# Side-chain changes in a minibinder against a DUF4364 family protein

## The starting design

The starting design is a 70-residue minibinder directed at a DUF4364 family protein from Eubacteriales. All structures and binding outcomes described here are computer predictions, not measurements.

Target sequence: MINNDINDITENKLILLFILDKIQIPITNTQLTEIVIKDELMNYFILQQYLSELINTSQIKVYEERGKQLYKLTPQGKQTLSYFVNRVPLSTREKILKSILEKKKEFKKSAEVISNYFPQIDNGYLVECKIVENKVPLIELRITVGTKEQAKHVCKHWKNNYEKIYNEIISSLMLDKNNQSQTKSL

Starting binder sequence: MSKRWKSFPFKIEIRALGKTYRFQAALVTRKDGGGSSSVVAKYKAEPDDDGDSEVAENLLELILKLFASS

Residues numbered up to 70 belong to the binder, and higher numbers to the target. The binder's first strand pairs with a target strand, Lys11, Glu13 and Arg15 making backbone hydrogen bonds with Thr144, Arg142 and Glu140, respectively. Arg15 also forms a salt bridge with Glu140, while Ile12 and Ile14 cover nonpolar strand residues.

Leu17 and Tyr21 rest on the target helix bearing Leu173. The binder's own helix runs from Val55, beside Asp176, to Phe67, which lies among Leu141, Ile143, Val154 and Trp158. Each candidate is built on and compared with the reference, the best design so far.

## Asp9, Tyr10 and Gln13

Once aspartate is introduced in place of Pro9, tyrosine in place of Phe10 and glutamine in place of Glu13, the predicted interaction weakens. No reliable pose emerges. In the reference, Phe10 lies against Thr144 and Glu13 against Arg142. Neutralizing Glu13 may remove an attraction to that arginine, although the three changes cannot be separated.

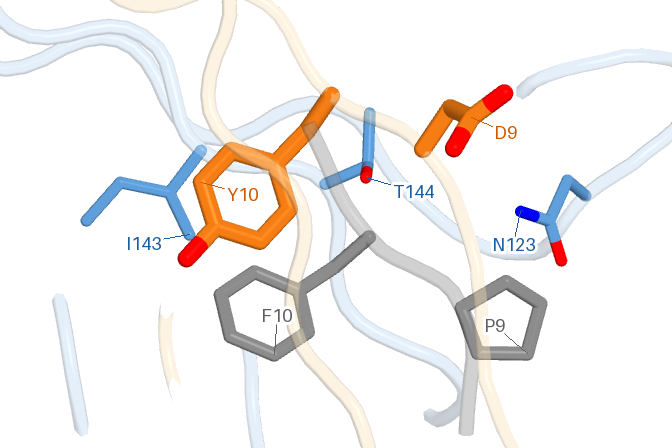
Tyr10 and Asp9 are overlaid on the earlier pose near Ile143 and Thr144, with old side chains gray, new ones orange and target residues blue. Dashes in these pictures mark polar contacts in a single prediction; only those that persist from model to model count as bonds in the text.

## Ile17 and Ser21

Isoleucine in place of Leu17, with serine in place of Tyr21, seems to hurt predicted binding, and the placement becomes uncertain. Both original residues cover Leu173, and Leu17 also reaches Ile170. A small serine and a differently branched isoleucine plausibly cover this nonpolar patch less well.

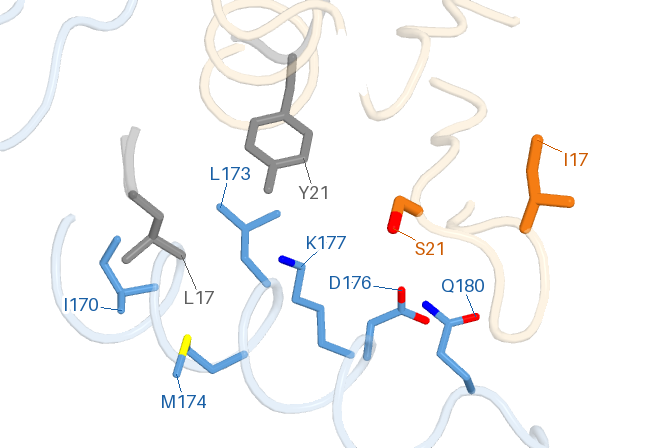
Ile17 and Ser21 are overlaid on the earlier pose beside Ile170 and Leu173.

## Pro8 and Tyr67

This candidate has proline in place of Phe8 and tyrosine in place of Phe67, and the predicted verdict is a gain. Position 8 gives up its contacts with Val145 and Gly146. Tyr67 trades much of phenylalanine's packing for contact with Ile143 and Val145 and a hydrogen bond to the Thr144 backbone. Leu66 now meets Val154, and both it and Ala68 form backbone hydrogen bonds to His153. The reseated helix end may explain the gain, and both changes enter the reference.

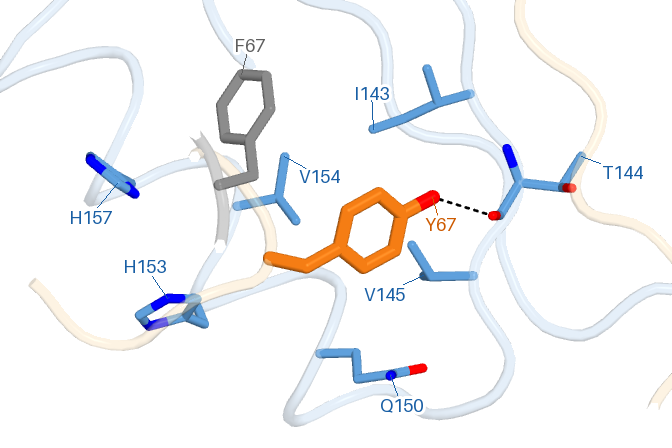
Tyrosine replaces Phe67 near Ile143, Thr144, Val145 and His153.

## Val15, Phe17 and Ser68

With valine in place of Arg15, phenylalanine in place of Leu17 and serine in place of Ala68, the modelled interaction weakens. The binder finds no dependable position. Valine cannot keep the salt bridge to Glu140, and phenylalanine may be too bulky beside Ile170 and Leu173.

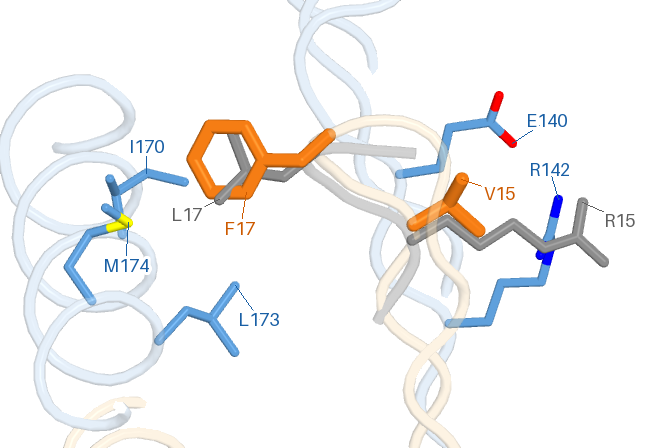
Val15 and Phe17 are shown with Glu140, Ile170 and Leu173.

## Met17, Leu68 and Gly70

Methionine in place of Leu17, leucine in place of Ala68 and glycine in place of Ser70 together appear to hurt predicted binding. Met17 keeps leucine's partners and adds Met174. Position 68, however, loses its backbone hydrogen bonds to His153 and His157. Although Ser69 gains one to His153, the disturbed tail may outweigh the extra packing.

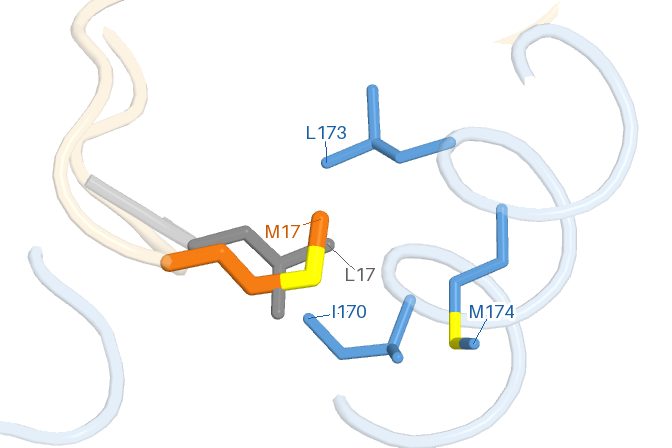
Methionine replaces Leu17 beside Ile170, Leu173 and Met174.

## Asp67 and Gly68

For aspartate in place of Tyr67 and glycine in place of Ala68, the computed result is a loss. Both new residues merely graze the target, and their predecessors' hydrogen bonds disappear. A short, charged side chain probably suits the nonpolar Ile143 and Val145 poorly, and glycine may loosen the helix end.

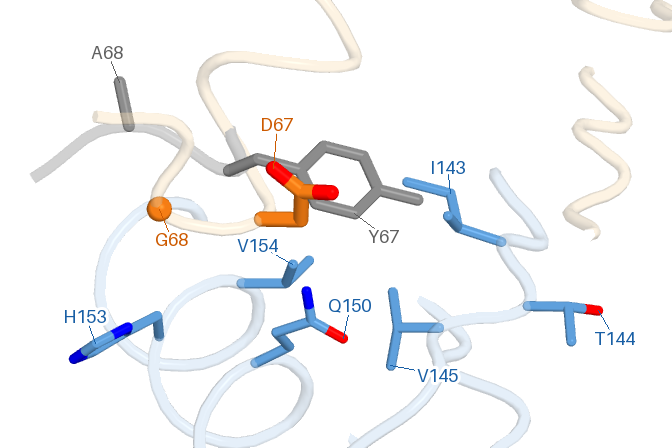
Asp67 and Gly68 are shown near Ile143, Val145 and His153.

## Asn15 and Glu66

Once asparagine stands in place of Arg15 and glutamate in place of Leu66, the predicted interaction weakens sharply. No trustworthy pose remains. The pair removes the salt bridge to Glu140 and puts a charge where leucine nestles among Val154, His157, Trp158 and Ile165. Burying a carboxylate there would probably be costly.

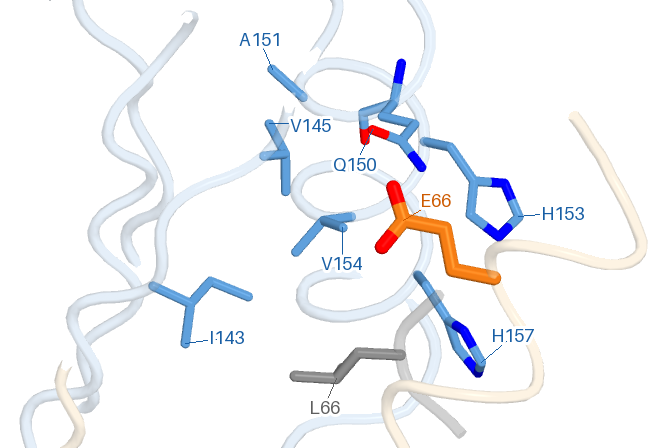
Glu66 is overlaid on the earlier pose near His153, Val154 and His157.

## Asn52 and Met66

Asparagine in place of Asp52, with methionine in place of Leu66, seems to hurt in the prediction. Asn52 removes a like-charge pairing with Asp176, and Met66 keeps leucine's packing while adding Leu141. Both look favorable, so the contacts explain little, apart from a lost backbone hydrogen bond between position 66 and His153.

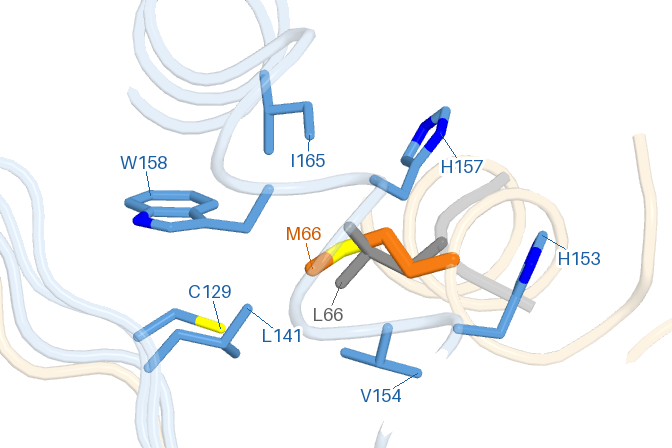
Methionine replaces Leu66 among Leu141, Val154, Trp158 and Ile165.

## Leu12, Phe52 and Thr55

Here leucine is in place of Ile12, phenylalanine in place of Asp52 and threonine in place of Val55, for a predicted loss. The pose is unresolved. Ile12 ordinarily rests on Ile143 and Val55 on Asp176. Leucine's lower strand preference or threonine's polarity could contribute, and removing the charge at 52 does not rescue the combination.

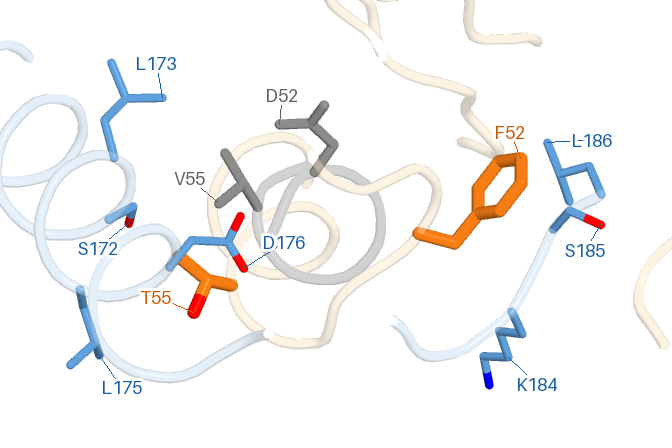
Thr55 and Phe52 are shown near Ser172, Leu173 and Asp176.

## Thr8, Arg11 and Leu67

Once threonine is introduced in place of Pro8, arginine in place of Lys11 and leucine in place of Tyr67, the predicted interaction strengthens. Thr8 makes no lasting contact, and Arg11 preserves the backbone bonds to Thr144. Leu67 only brushes the target, while Ile12, Leu59 and Leu66 each lose a packing partner. The contacts therefore do not explain the gain, though threonine may suit a strand better than proline. All three changes are carried forward.

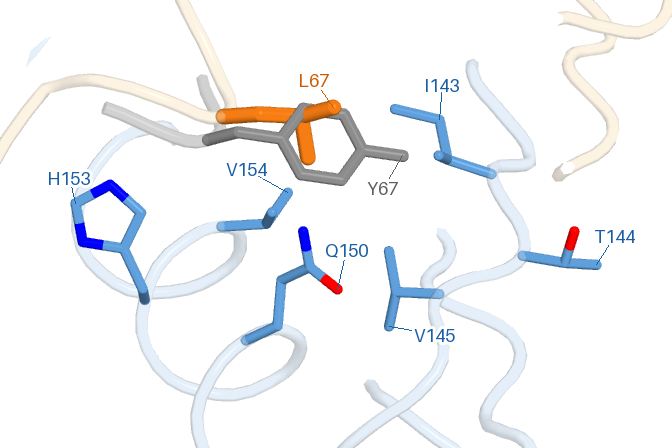
Leucine replaces Tyr67 near Val145, His153 and Val154.

## Leu10

The lone change to leucine in place of Phe10 seems to hurt modelled binding. Either residue only skims Ile143 and Thr144, and Leu59 even gains contacts with Ile169 and Ser172. The interface offers no clear reason, but the ring may support the binder's own fold.

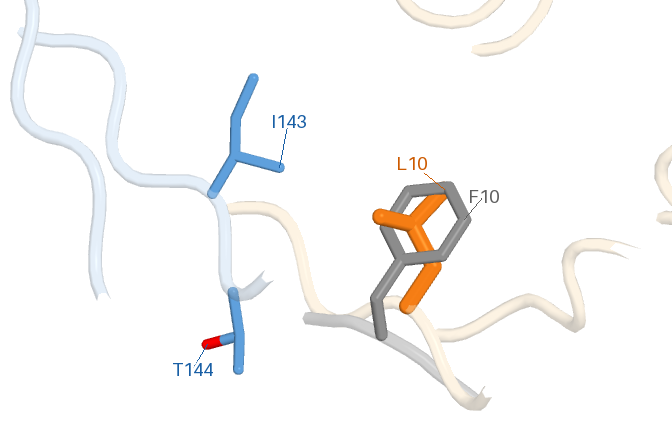
Leucine replaces Phe10 beside Ile143 and Thr144.

## Phe19

For phenylalanine in place of Lys19, the predicted verdict is a gain. The lysine lies at the edge of Lys177, a like charge, whereas the ring settles on Leu173. Val55 gains contact with Ser172 and Leu173, Leu59 shifts from Leu173 to Ile169, and Ile14 and Arg15 lose some packing. This single change probably helps by exchanging repulsion for nonpolar contact, and it joins the reference.

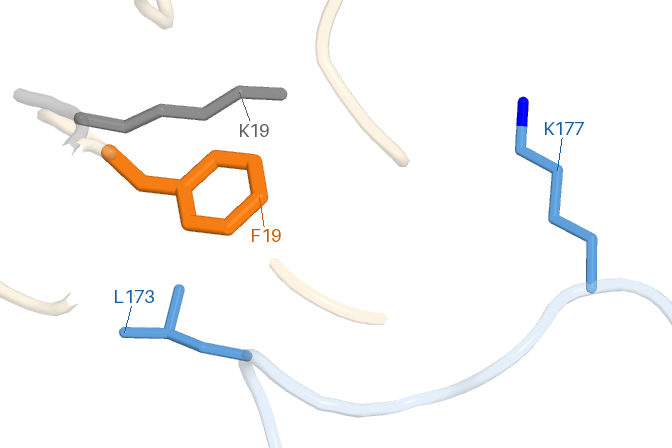
Phenylalanine replaces Lys19 near Leu173 and Lys177.

## Tyr10, Ala15 and Phe63

With tyrosine in place of Phe10, alanine in place of Arg15 and phenylalanine in place of Ile63, the computed interaction weakens greatly. The binder cannot be placed reliably. Ile63 fits against Leu141 and Ile143, where a ring may crowd the interface. Alanine could in principle keep the backbone bond to Glu140, but offers no complementary charge.

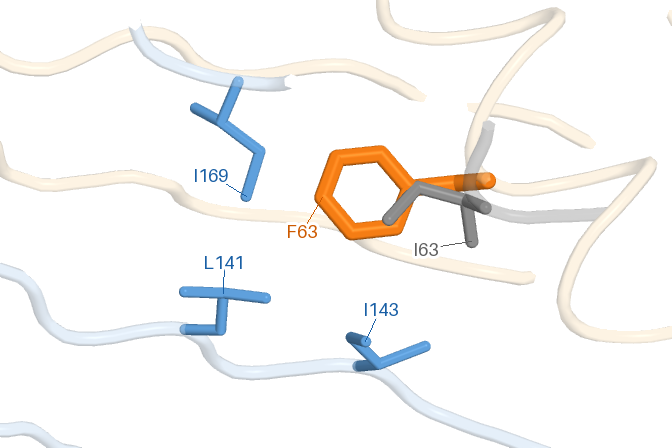
Phenylalanine replaces Ile63 near Leu141, Ile143 and Ile169.

## Ala12, Tyr14 and Glu15

Alanine in place of Ile12, tyrosine in place of Ile14 and glutamate in place of Arg15 seem to hurt predicted binding severely. No convincing pose is found. Alanine probably leaves a gap over Ile143, tyrosine may overfill the space at Leu141, and glutamate would face the like-charged Glu140.

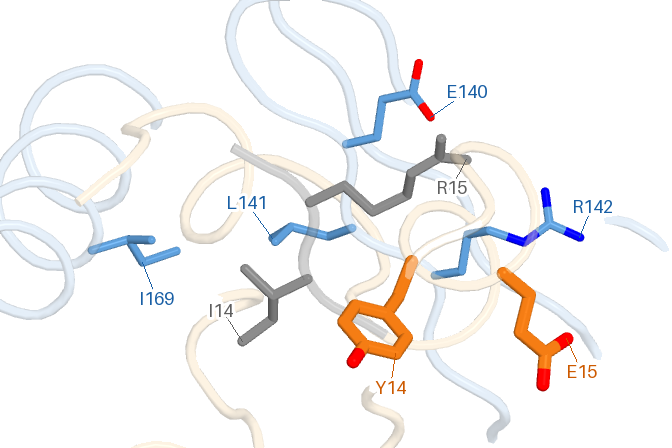
Tyr14 and Glu15 are overlaid on the earlier pose beside Glu140 and Leu141.

## Met14, Ile17 and Phe67

Methionine in place of Ile14, isoleucine in place of Leu17 and phenylalanine in place of Leu67 give a large predicted loss. The pose is again uncertain. The replaced residues now contact Leu141, the Ile170 and Met174 pair, and Ile143, respectively. All three changes are nonpolar, suggesting that shape matters, although Phe67 is accommodated in the starting design.

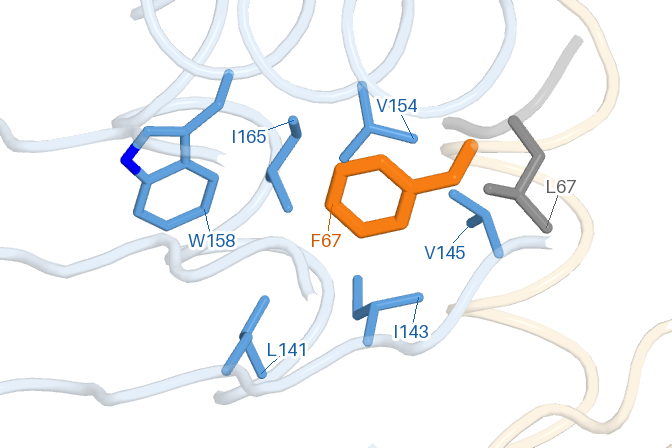
Phenylalanine replaces Leu67 near Leu141, Ile143 and Val154.

## Phe5, Glu49 and Ile62

Once phenylalanine is introduced in place of Trp5, glutamate in place of Asp49 and isoleucine in place of Leu62, the predicted interaction strengthens. Positions 5 and 49 make no persistent target contact before or after, and Ile62 keeps leucine's partners, Glu168 and Ile169. The contacts leave the gain unexplained, and all three changes are retained.

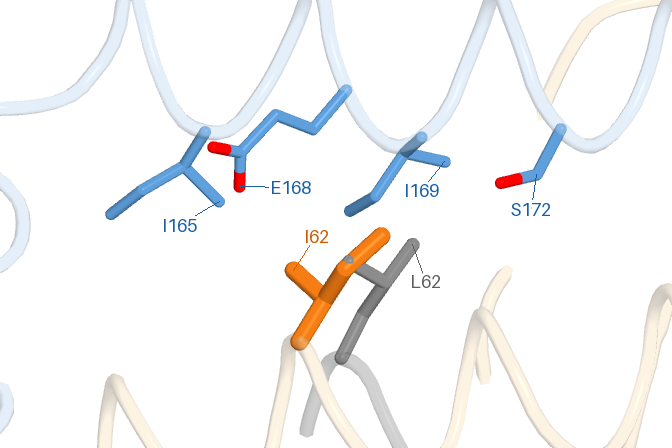
Isoleucine replaces Leu62 beside Glu168 and Ile169.

## The resulting design

This last candidate is the best overall, with a confidently modelled interface and far better predicted binding than the starting design.

Final binder sequence: MSKRFKSTPFRIEIRALGFTYRFQAALVTRKDGGGSSSVVAKYKAEPDEDGDSEVAENLLEIILKLLASS

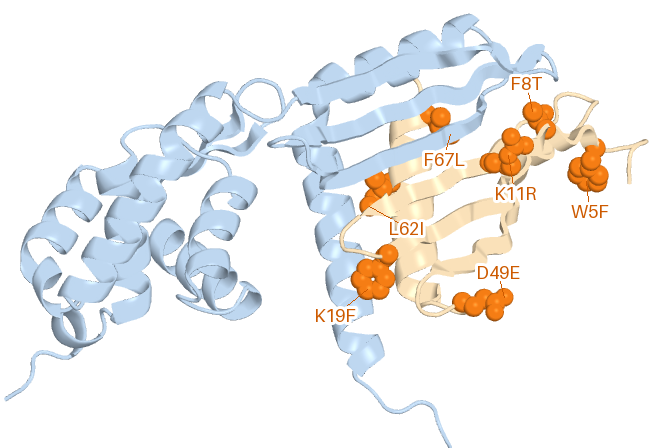
The final complex shows the target in pale blue, the binder in pale orange and side chains differing from the start as orange spheres.

## What the target wants

The predictions favor a binder strand paired through positions 11, 13 and 15 with Thr144, Arg142 and Glu140, and isoleucines at 12 and 14 covering Ile143 and Leu141. Arg15 appears worth keeping: every candidate replacing it loses a reliable pose, although each carries other changes.

On the target's helices, the predictions favor Leu17 against Ile170 and Met174, and aromatic residues at 19 and 21 over Leu173. The binder helix contributes aliphatic side chains: Val55 by Leu173, Leu59 and Ile62 on Ile169, Ile63 and Leu67 on Ile143, and Leu66 on Val154 and His157. The Ala68 backbone bonds to His153.

Only the preferences for phenylalanine over lysine at 19 and over leucine at 10 rest on single changes. More tentatively, the predictions disfavor acidic residues at 15, 66 and 67, rings at 14, 17 and 63, and small side chains at 12 and 21.